User: What is the target, and where does the binder sit on it?

Target: MRSLAAGHGSQDTASMPKQVTDIKQFLEIARRKDARAAHVKRTLTKTGSTQTKFKVRCARYLYTLVVDDKEKAEKLKQSLPPGLNVKDVGVKGKATRK

Starting binder: PARFNMAIADILFEAYSKYPEEMNRIESAEMVRSKPEFRDLFNEYGGKLIRLFDRVSESEILRAYRALERFMDDDEKIFFLAVFEEWKRRRQ

In silico complex, binder last:
């Protein structure tokens, strides 16, 4: 006769980073009063285009949005609420000059 | 569990807040552990990760890495692995 496992499983492990794909949804999240801080990180691709990642930390989740269009990313950065602590954390991937 | 994974994500988020140039320059785990320009980043935020790692098993750390992997940039992955290797070394 085997003893039963006595462990009680948690309901959910949902406190994970979350990915958002819609710019308007990301702005709604960034306007929430539990939104604490945000990062803007740009990555320069080998083709010379720029991918921009936005992250916003709320009370429970860290939300990530990826924007491939440089102009849309700049407009989004400028549209972030003024009360939100936004940090431009710089650019990854540099074009090397000869 | 979920709090462990978010604590890791928060530490990496804060590392970019305080040491953005260093995080963006990471190319290898060896660089992070050995080069002087990464010393403050590694000591401060690597130390925070090691304190979390000390509370759990190696398998739990690797499970957290797999859960977080799709949300991490290459810099964050390399930093995590650099810290993980240092944590393993200290346990010897």
């Amino acid at each position: 006769m085997r003893s039963l496992a006595a462990g009680h499983g948690s309901q959910d492990t949902a406190s994970m980073p979350k990915q958002v794909t819609d710019i308007k949804q990301f702005l709604e999240i960034a306007r929430r009063k539990d939104a604490r801080a945000a990062h803007v990180k740009r990555t320069l691709t080998k083709t010379g285009s720029t991918q921009t990642k936005f992250k916003v930390r709320c009370a429970r989740y860290l939300y990530t949005l990826v924007v491939d269009d440089k102009e849309k990313a700049e407009k989004l950065k400028q549209s972030l609420p003024p009360g939100l602590n936004v940090k431009d954390v710089g650019v990854k991937g540099k074009a090397t000059r000869k | 569990p979920a709090r462990f994974n978010m604590a890791i994500a928060d530490i990496l988020f804060e590392a970019y807040s305080k040491y953005p140039e260093e995080m963006n320059r990471i190319e290898s785990a060896e660089m992070v552990r050995s080069k002087p320009e990464f010393r403050d980043l590694f000591n401060e935020y690597g130390g925070k990760l090691i304190r979390l790692f000390d509370r759990v098993s190696e398998s739990e750390i690797l499970r957290a890495y797999r859960a977080l992997e799709r949300f991490m940039d290459d810099d964050e992955k390399i930093f995590f692995l650099a810290v993980f290797e240092e944590w393993k070394r200290r346990r010897q």

Advisor: The target is 60S ribosomal protein L38 from Exobasidiomycetes fungi, or possibly one domain of it. The 92-residue minibinder covers strands bearing the target's H39, K41, K53, K55, R57 and L62, along with loops around P17 and V89. The site is rich in positive charge, with nonpolar patches in between. Every effect comes from comparing modelled interfaces, so structures and outcomes alike are computed rather than measured.

User: For the first round, assess whether the binder mutation E76K damages binding.

Advisor: It does; predicted binding suffers badly. E76, in helix 6, forms a salt bridge with the target's K55, and with lysine there the model finds no reliable pose. Putting like charges face to face is the likely cause. The starting binder stays.

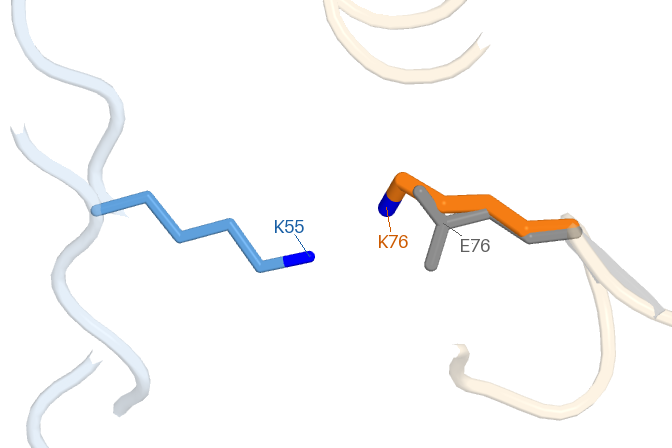
E76K beside the target's K55, with the variant laid onto the earlier pose, the old side chain gray, the new one orange and target residues blue. Here and below, any dashes link polar atoms that lie close in one sampled model; the discussion ignores those that don't recur across predictions.

User: How would binding shift if the binder took on P20Y and N24D?

Advisor: It would likely weaken a great deal. In helix 2, tyrosine rests against the target's V89 as proline does. N24 hydrogen-bonds with the target's V89 and K92, whereas aspartate only grazes the loop from V91 to K94. Either mutation could be responsible, and neither is kept.

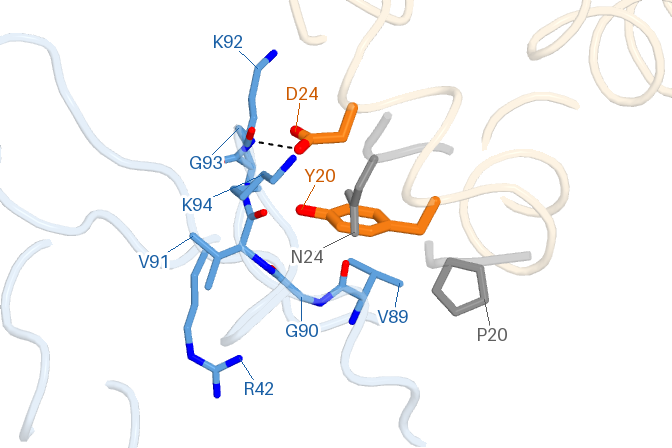
P20Y and N24D with the target's R42 and V89 through K94.

User: Do F13Y and E76Q make this a weaker binder?

Advisor: Yes, much weaker in the prediction. F13, in helix 1, nestles among the target's A37, A38, H39, R57 and L62. Tyrosine reaches K55 but leaves the alanines, perhaps because its hydroxyl suits that nonpolar spot poorly. Meanwhile, uncharged Q76 gives up the salt bridge to the target's K55. Their effects can't be separated, and the pair is dropped.

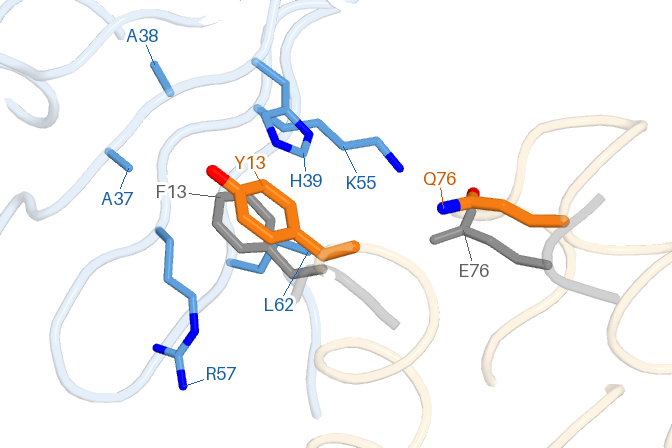
F13Y and E76Q with the target's A37, A38, H39, K55, R57 and L62.

User: How do S17G and K35S look for binding?

Advisor: Promising: predicted binding improves. S17, in helix 1, hydrogen-bonds to the target's H39, while glycine just brushes H39 and K87. The binder's loop position 35 has no lasting target contact before or after. The contacts don't explain the gain, and neither mutation can be credited alone. Both carry forward into the best design so far.

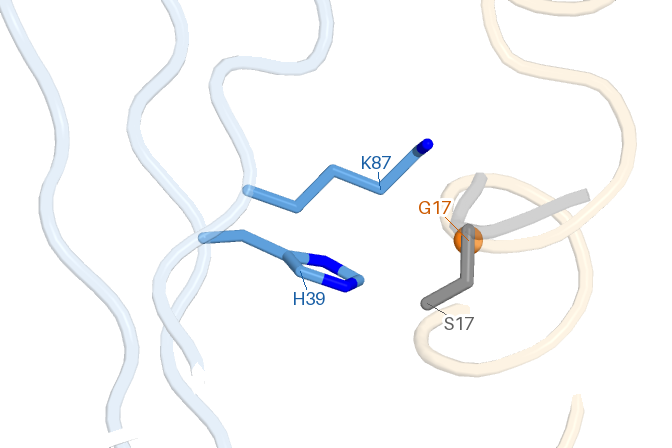
S17G with the target's H39 and K87.

User: Assess whether M72Q with D73Y damages binding.

Advisor: It does; modelled binding suffers. In this binder loop, Q72 gains a backbone hydrogen bond with the target's K53, which methionine scarcely reaches. But D73 forms salt bridges with the target's K41 and K53, and tyrosine trades those for contact with P17. The lost charge pairing may outweigh the gains, though this round doesn't isolate it. Both are discarded.

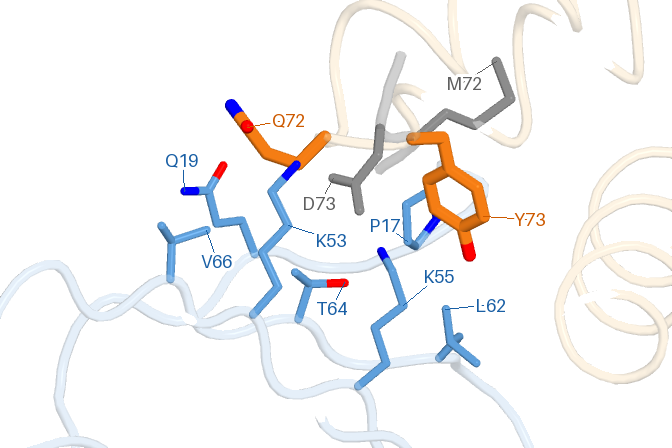
M72Q and D73Y, with the old binder laid onto the new pose, near the target's P17, Q19, K53, K55, L62 and T64.

User: How would binding shift with R3D?

Advisor: It would probably strengthen. R3, in the binder's opening loop, makes no consistent contact, while aspartate hydrogen-bonds to the target's S15. The binder's L68 also comes to rest against the target's M16. A short hydrogen-bond acceptor seems to settle this edge, and swapping positive charge for negative may suit so basic a target. R3D joins the best design so far.

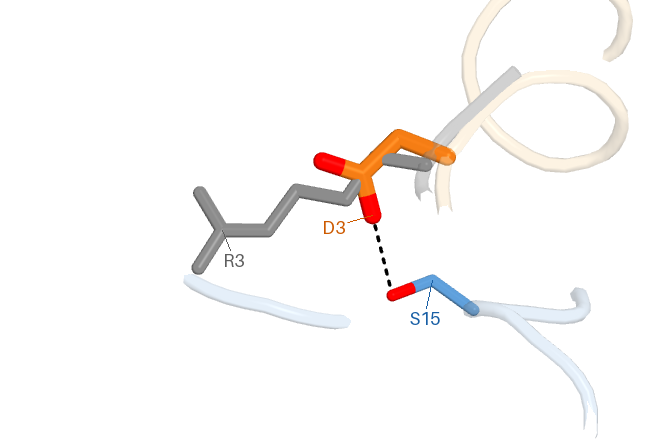
R3D with the target's S15.

User: Do D3N and N5L make it a weaker binder?

Advisor: Yes, it is predicted to be weaker. N3 still touches the target's S15 but without the hydrogen bond. In helix 1, L5 lies against the target's M16 just as asparagine does, while the binder's L68 loses that contact. This looks like an undoing of the previous gain, although N5L could contribute. Neither stays.

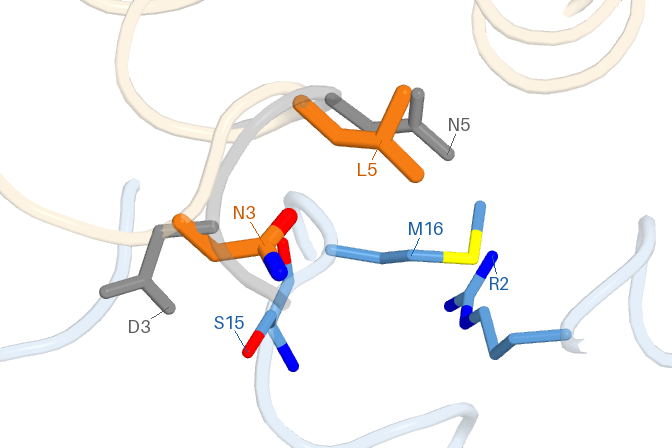
D3N and N5L with the target's R2, S15 and M16.

User: How do A9D and D75N look?

Advisor: Very poor; predicted binding deteriorates sharply. D9 keeps alanine's contact with the target's P17, but puts a charge against a nonpolar ring. In helix 6, N75 loses aspartate's salt bridge with the target's K41. The binder's P20 picks up the target's K87, yet its N5 and M6 slip off the target's M16, and M6 off P17 too. Either mutation could do the harm, and both are set aside.

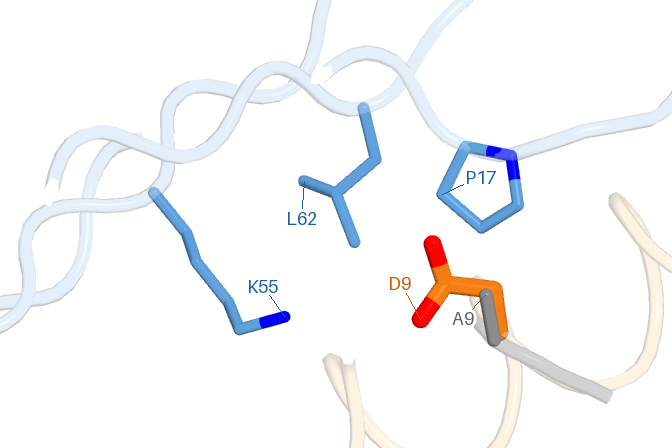
A9D with the target's P17, K55 and L62.

User: Assess whether Y16M damages binding.

Advisor: It doesn't; predicted binding improves. The binder's Y16, in helix 1, lies against the target's K41 and V89 and hydrogen-bonds to K41. Methionine keeps the packing without that bond, and the binder's D73 now presses against K41 as well. A slimmer, flexible side chain may let the lysine settle closer to its acidic partner. Y16M is added to the best design so far.

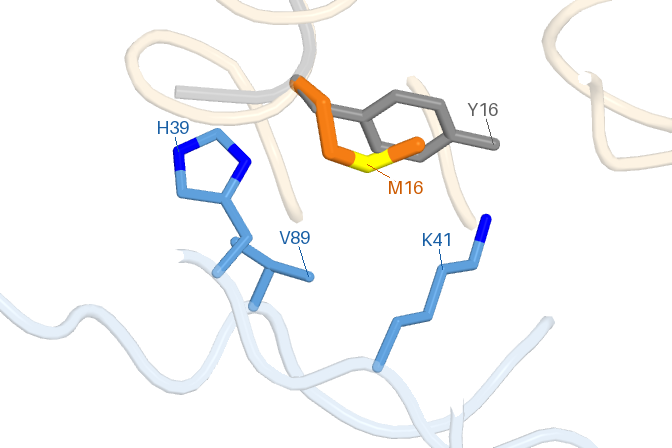
Y16M with the target's H39, K41 and V89.

User: How would binding shift with D73Q?

Advisor: It would likely weaken. Glutamine hydrogen-bonds to the target's K41 and T43 and touches K53, but aspartate's salt bridges to K41 and K53 are gone. Between these lysines, neutral hydrogen bonds appear to be no substitute for a negative charge. D73 remains.

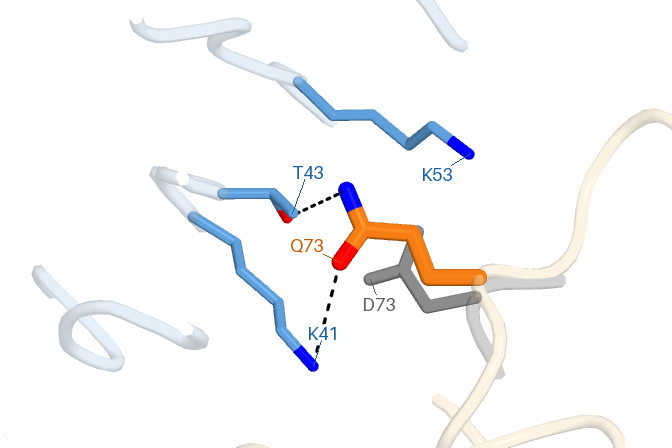
D73Q with the target's K41, T43 and K53.

User: Does F71S make it a weaker binder?

Advisor: Yes, far weaker by prediction. F71, in helix 5, spreads across the target's M16, P17, K18 and Q19. Serine retains only P17 and the backbone hydrogen bond with the target's K55. The binder's D3 and M6 also lose their hydrogen bonds with the target's S15, and A9 leaves P17. The large ring probably holds this whole target segment in place, and it is retained.

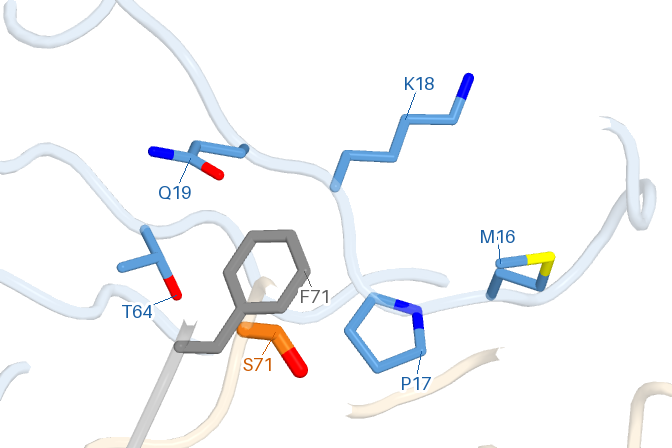
F71S with the target's M16, P17, K18, Q19 and T64.

User: How does F13L look for binding?

Advisor: Poor; modelled binding deteriorates. Leucine still meets the target's H39, K55 and L62 but falls short of A37, A38 and R57, and the binder's A9 loses the target's P17. Being hydrophobic seems insufficient here. Tyrosine also misses the alanines, which suggests that phenylalanine's particular shape matters. F13 stays.

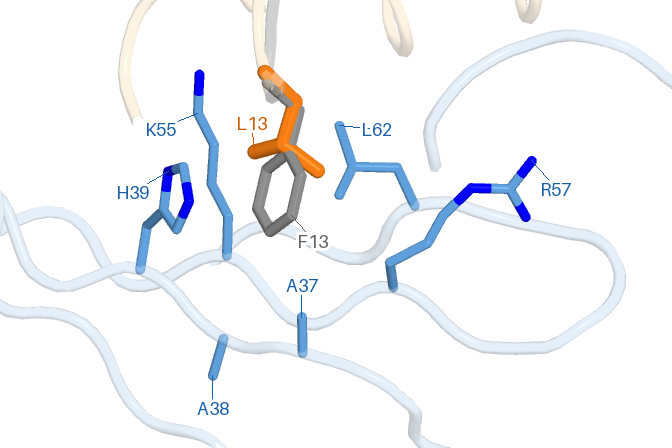
F13L with the target's A37, A38, H39, K55, R57 and L62.

User: Assess whether A9W with D73K damages binding.

Advisor: It does; predicted binding suffers severely, and no dependable pose emerges from which to read contacts. Tryptophan may be too bulky where alanine meets the target's P17, and lysine at 73 would likely repel the target's K41 and K53. The blame can't be divided, and neither is adopted.

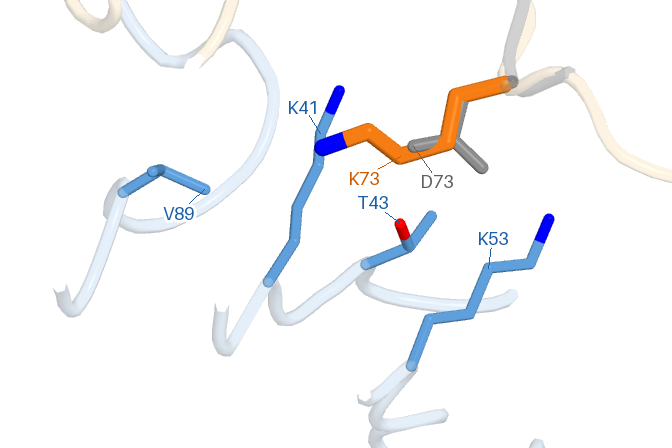
D73K, with the variant laid onto the earlier pose, near the target's K41, T43, K53 and V89.

User: How would binding shift with N24G?

Advisor: It would probably not shift much. N24 now hydrogen-bonds to the target's K41 and the backbone of V89, while glycine only skims G90 and K92. Those bonds seem dispensable, so the earlier drop with P20Y and N24D may owe more to the tyrosine or the new charge than to losing asparagine. The best design so far is unchanged.

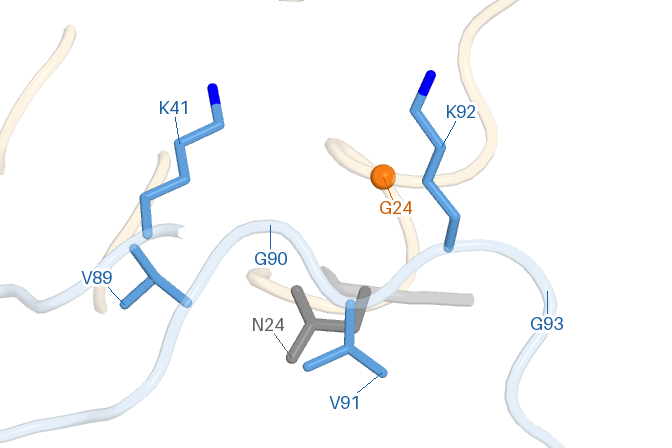
N24G with the target's K41 and V89 through G93.

User: Does D3K make it a weaker binder?

Advisor: Yes, weaker in the model. Lysine loses the hydrogen bond to the target's S15, and the binder's A67 and L68 come away from the target's M16. Arginine, asparagine and lysine all lack that bond, which suggests that aspartate helps secure this edge. D3 is kept.

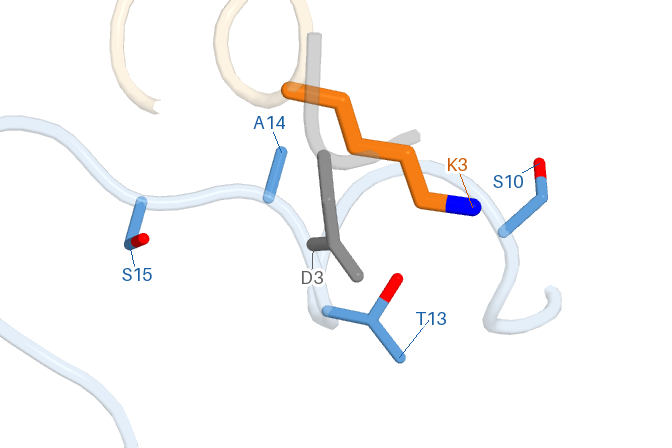
D3K with the target's S10, T13, A14 and S15.

User: How does R25M look for binding?

Advisor: Unremarkable, with predicted binding about unchanged. R25, in helix 2, has no persistent target contact. With methionine, the backbone hydrogen-bonds to the target's R97, and the binder's E27 forms a salt bridge with that arginine too. However, the binder's D73 loses its salt bridge with the target's K53, so gains and losses may cancel. The mutation is not taken up.

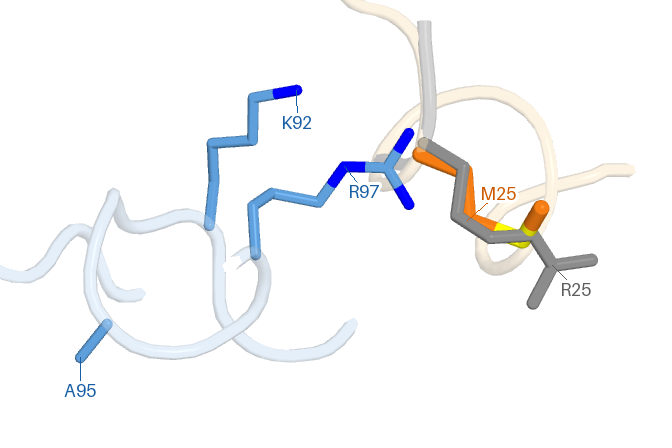
R25M with the target's K92, A95 and R97.

User: Which design is best overall?

Advisor: The one carrying R3D, Y16M, S17G and K35S. Its predicted binding is far better than the starting binder's, and its interface is modelled with confidence.

Final binder: PADFNMAIADILFEAMGKYPEEMNRIESAEMVRSSPEFRDLFNEYGGKLIRLFDRVSESEILRAYRALERFMDDDEKIFFLAVFEEWKRRRQ

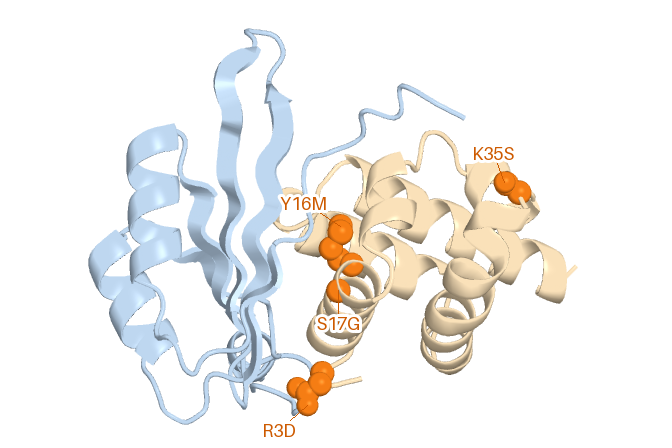
The whole final complex, with the target pale blue, the binder pale orange and side chains that differ from the start as orange spheres.

User: What does this target want from a binder?

Advisor: The predictions favor acidic side chains facing its basic ones: binder D73 with target K41 and K53, and binder E76 with target K55. The salt bridges from binder D75 to target K41 and binder D10 to target R57 fit the pattern, though D75 is changed only in a pair and D10 is untested.

They also favor phenylalanine at binder position 13, by the target's A37, A38 and L62, and at 71, across the target's M16 to Q19. Aspartate is preferred at binder position 3, beside the target's S15, and methionine over tyrosine at 16, against the target's K41 and V89. Binder positions 24 and 25 show some tolerance.

The changes to avoid are neutralizing or reversing the acidic contacts and shrinking either phenylalanine. Charge or bulk at binder position 9 is also suspect, on evidence from paired mutations only. An added hydrogen bond does not by itself improve predicted binding; charge pairing and close nonpolar fit appear to matter more.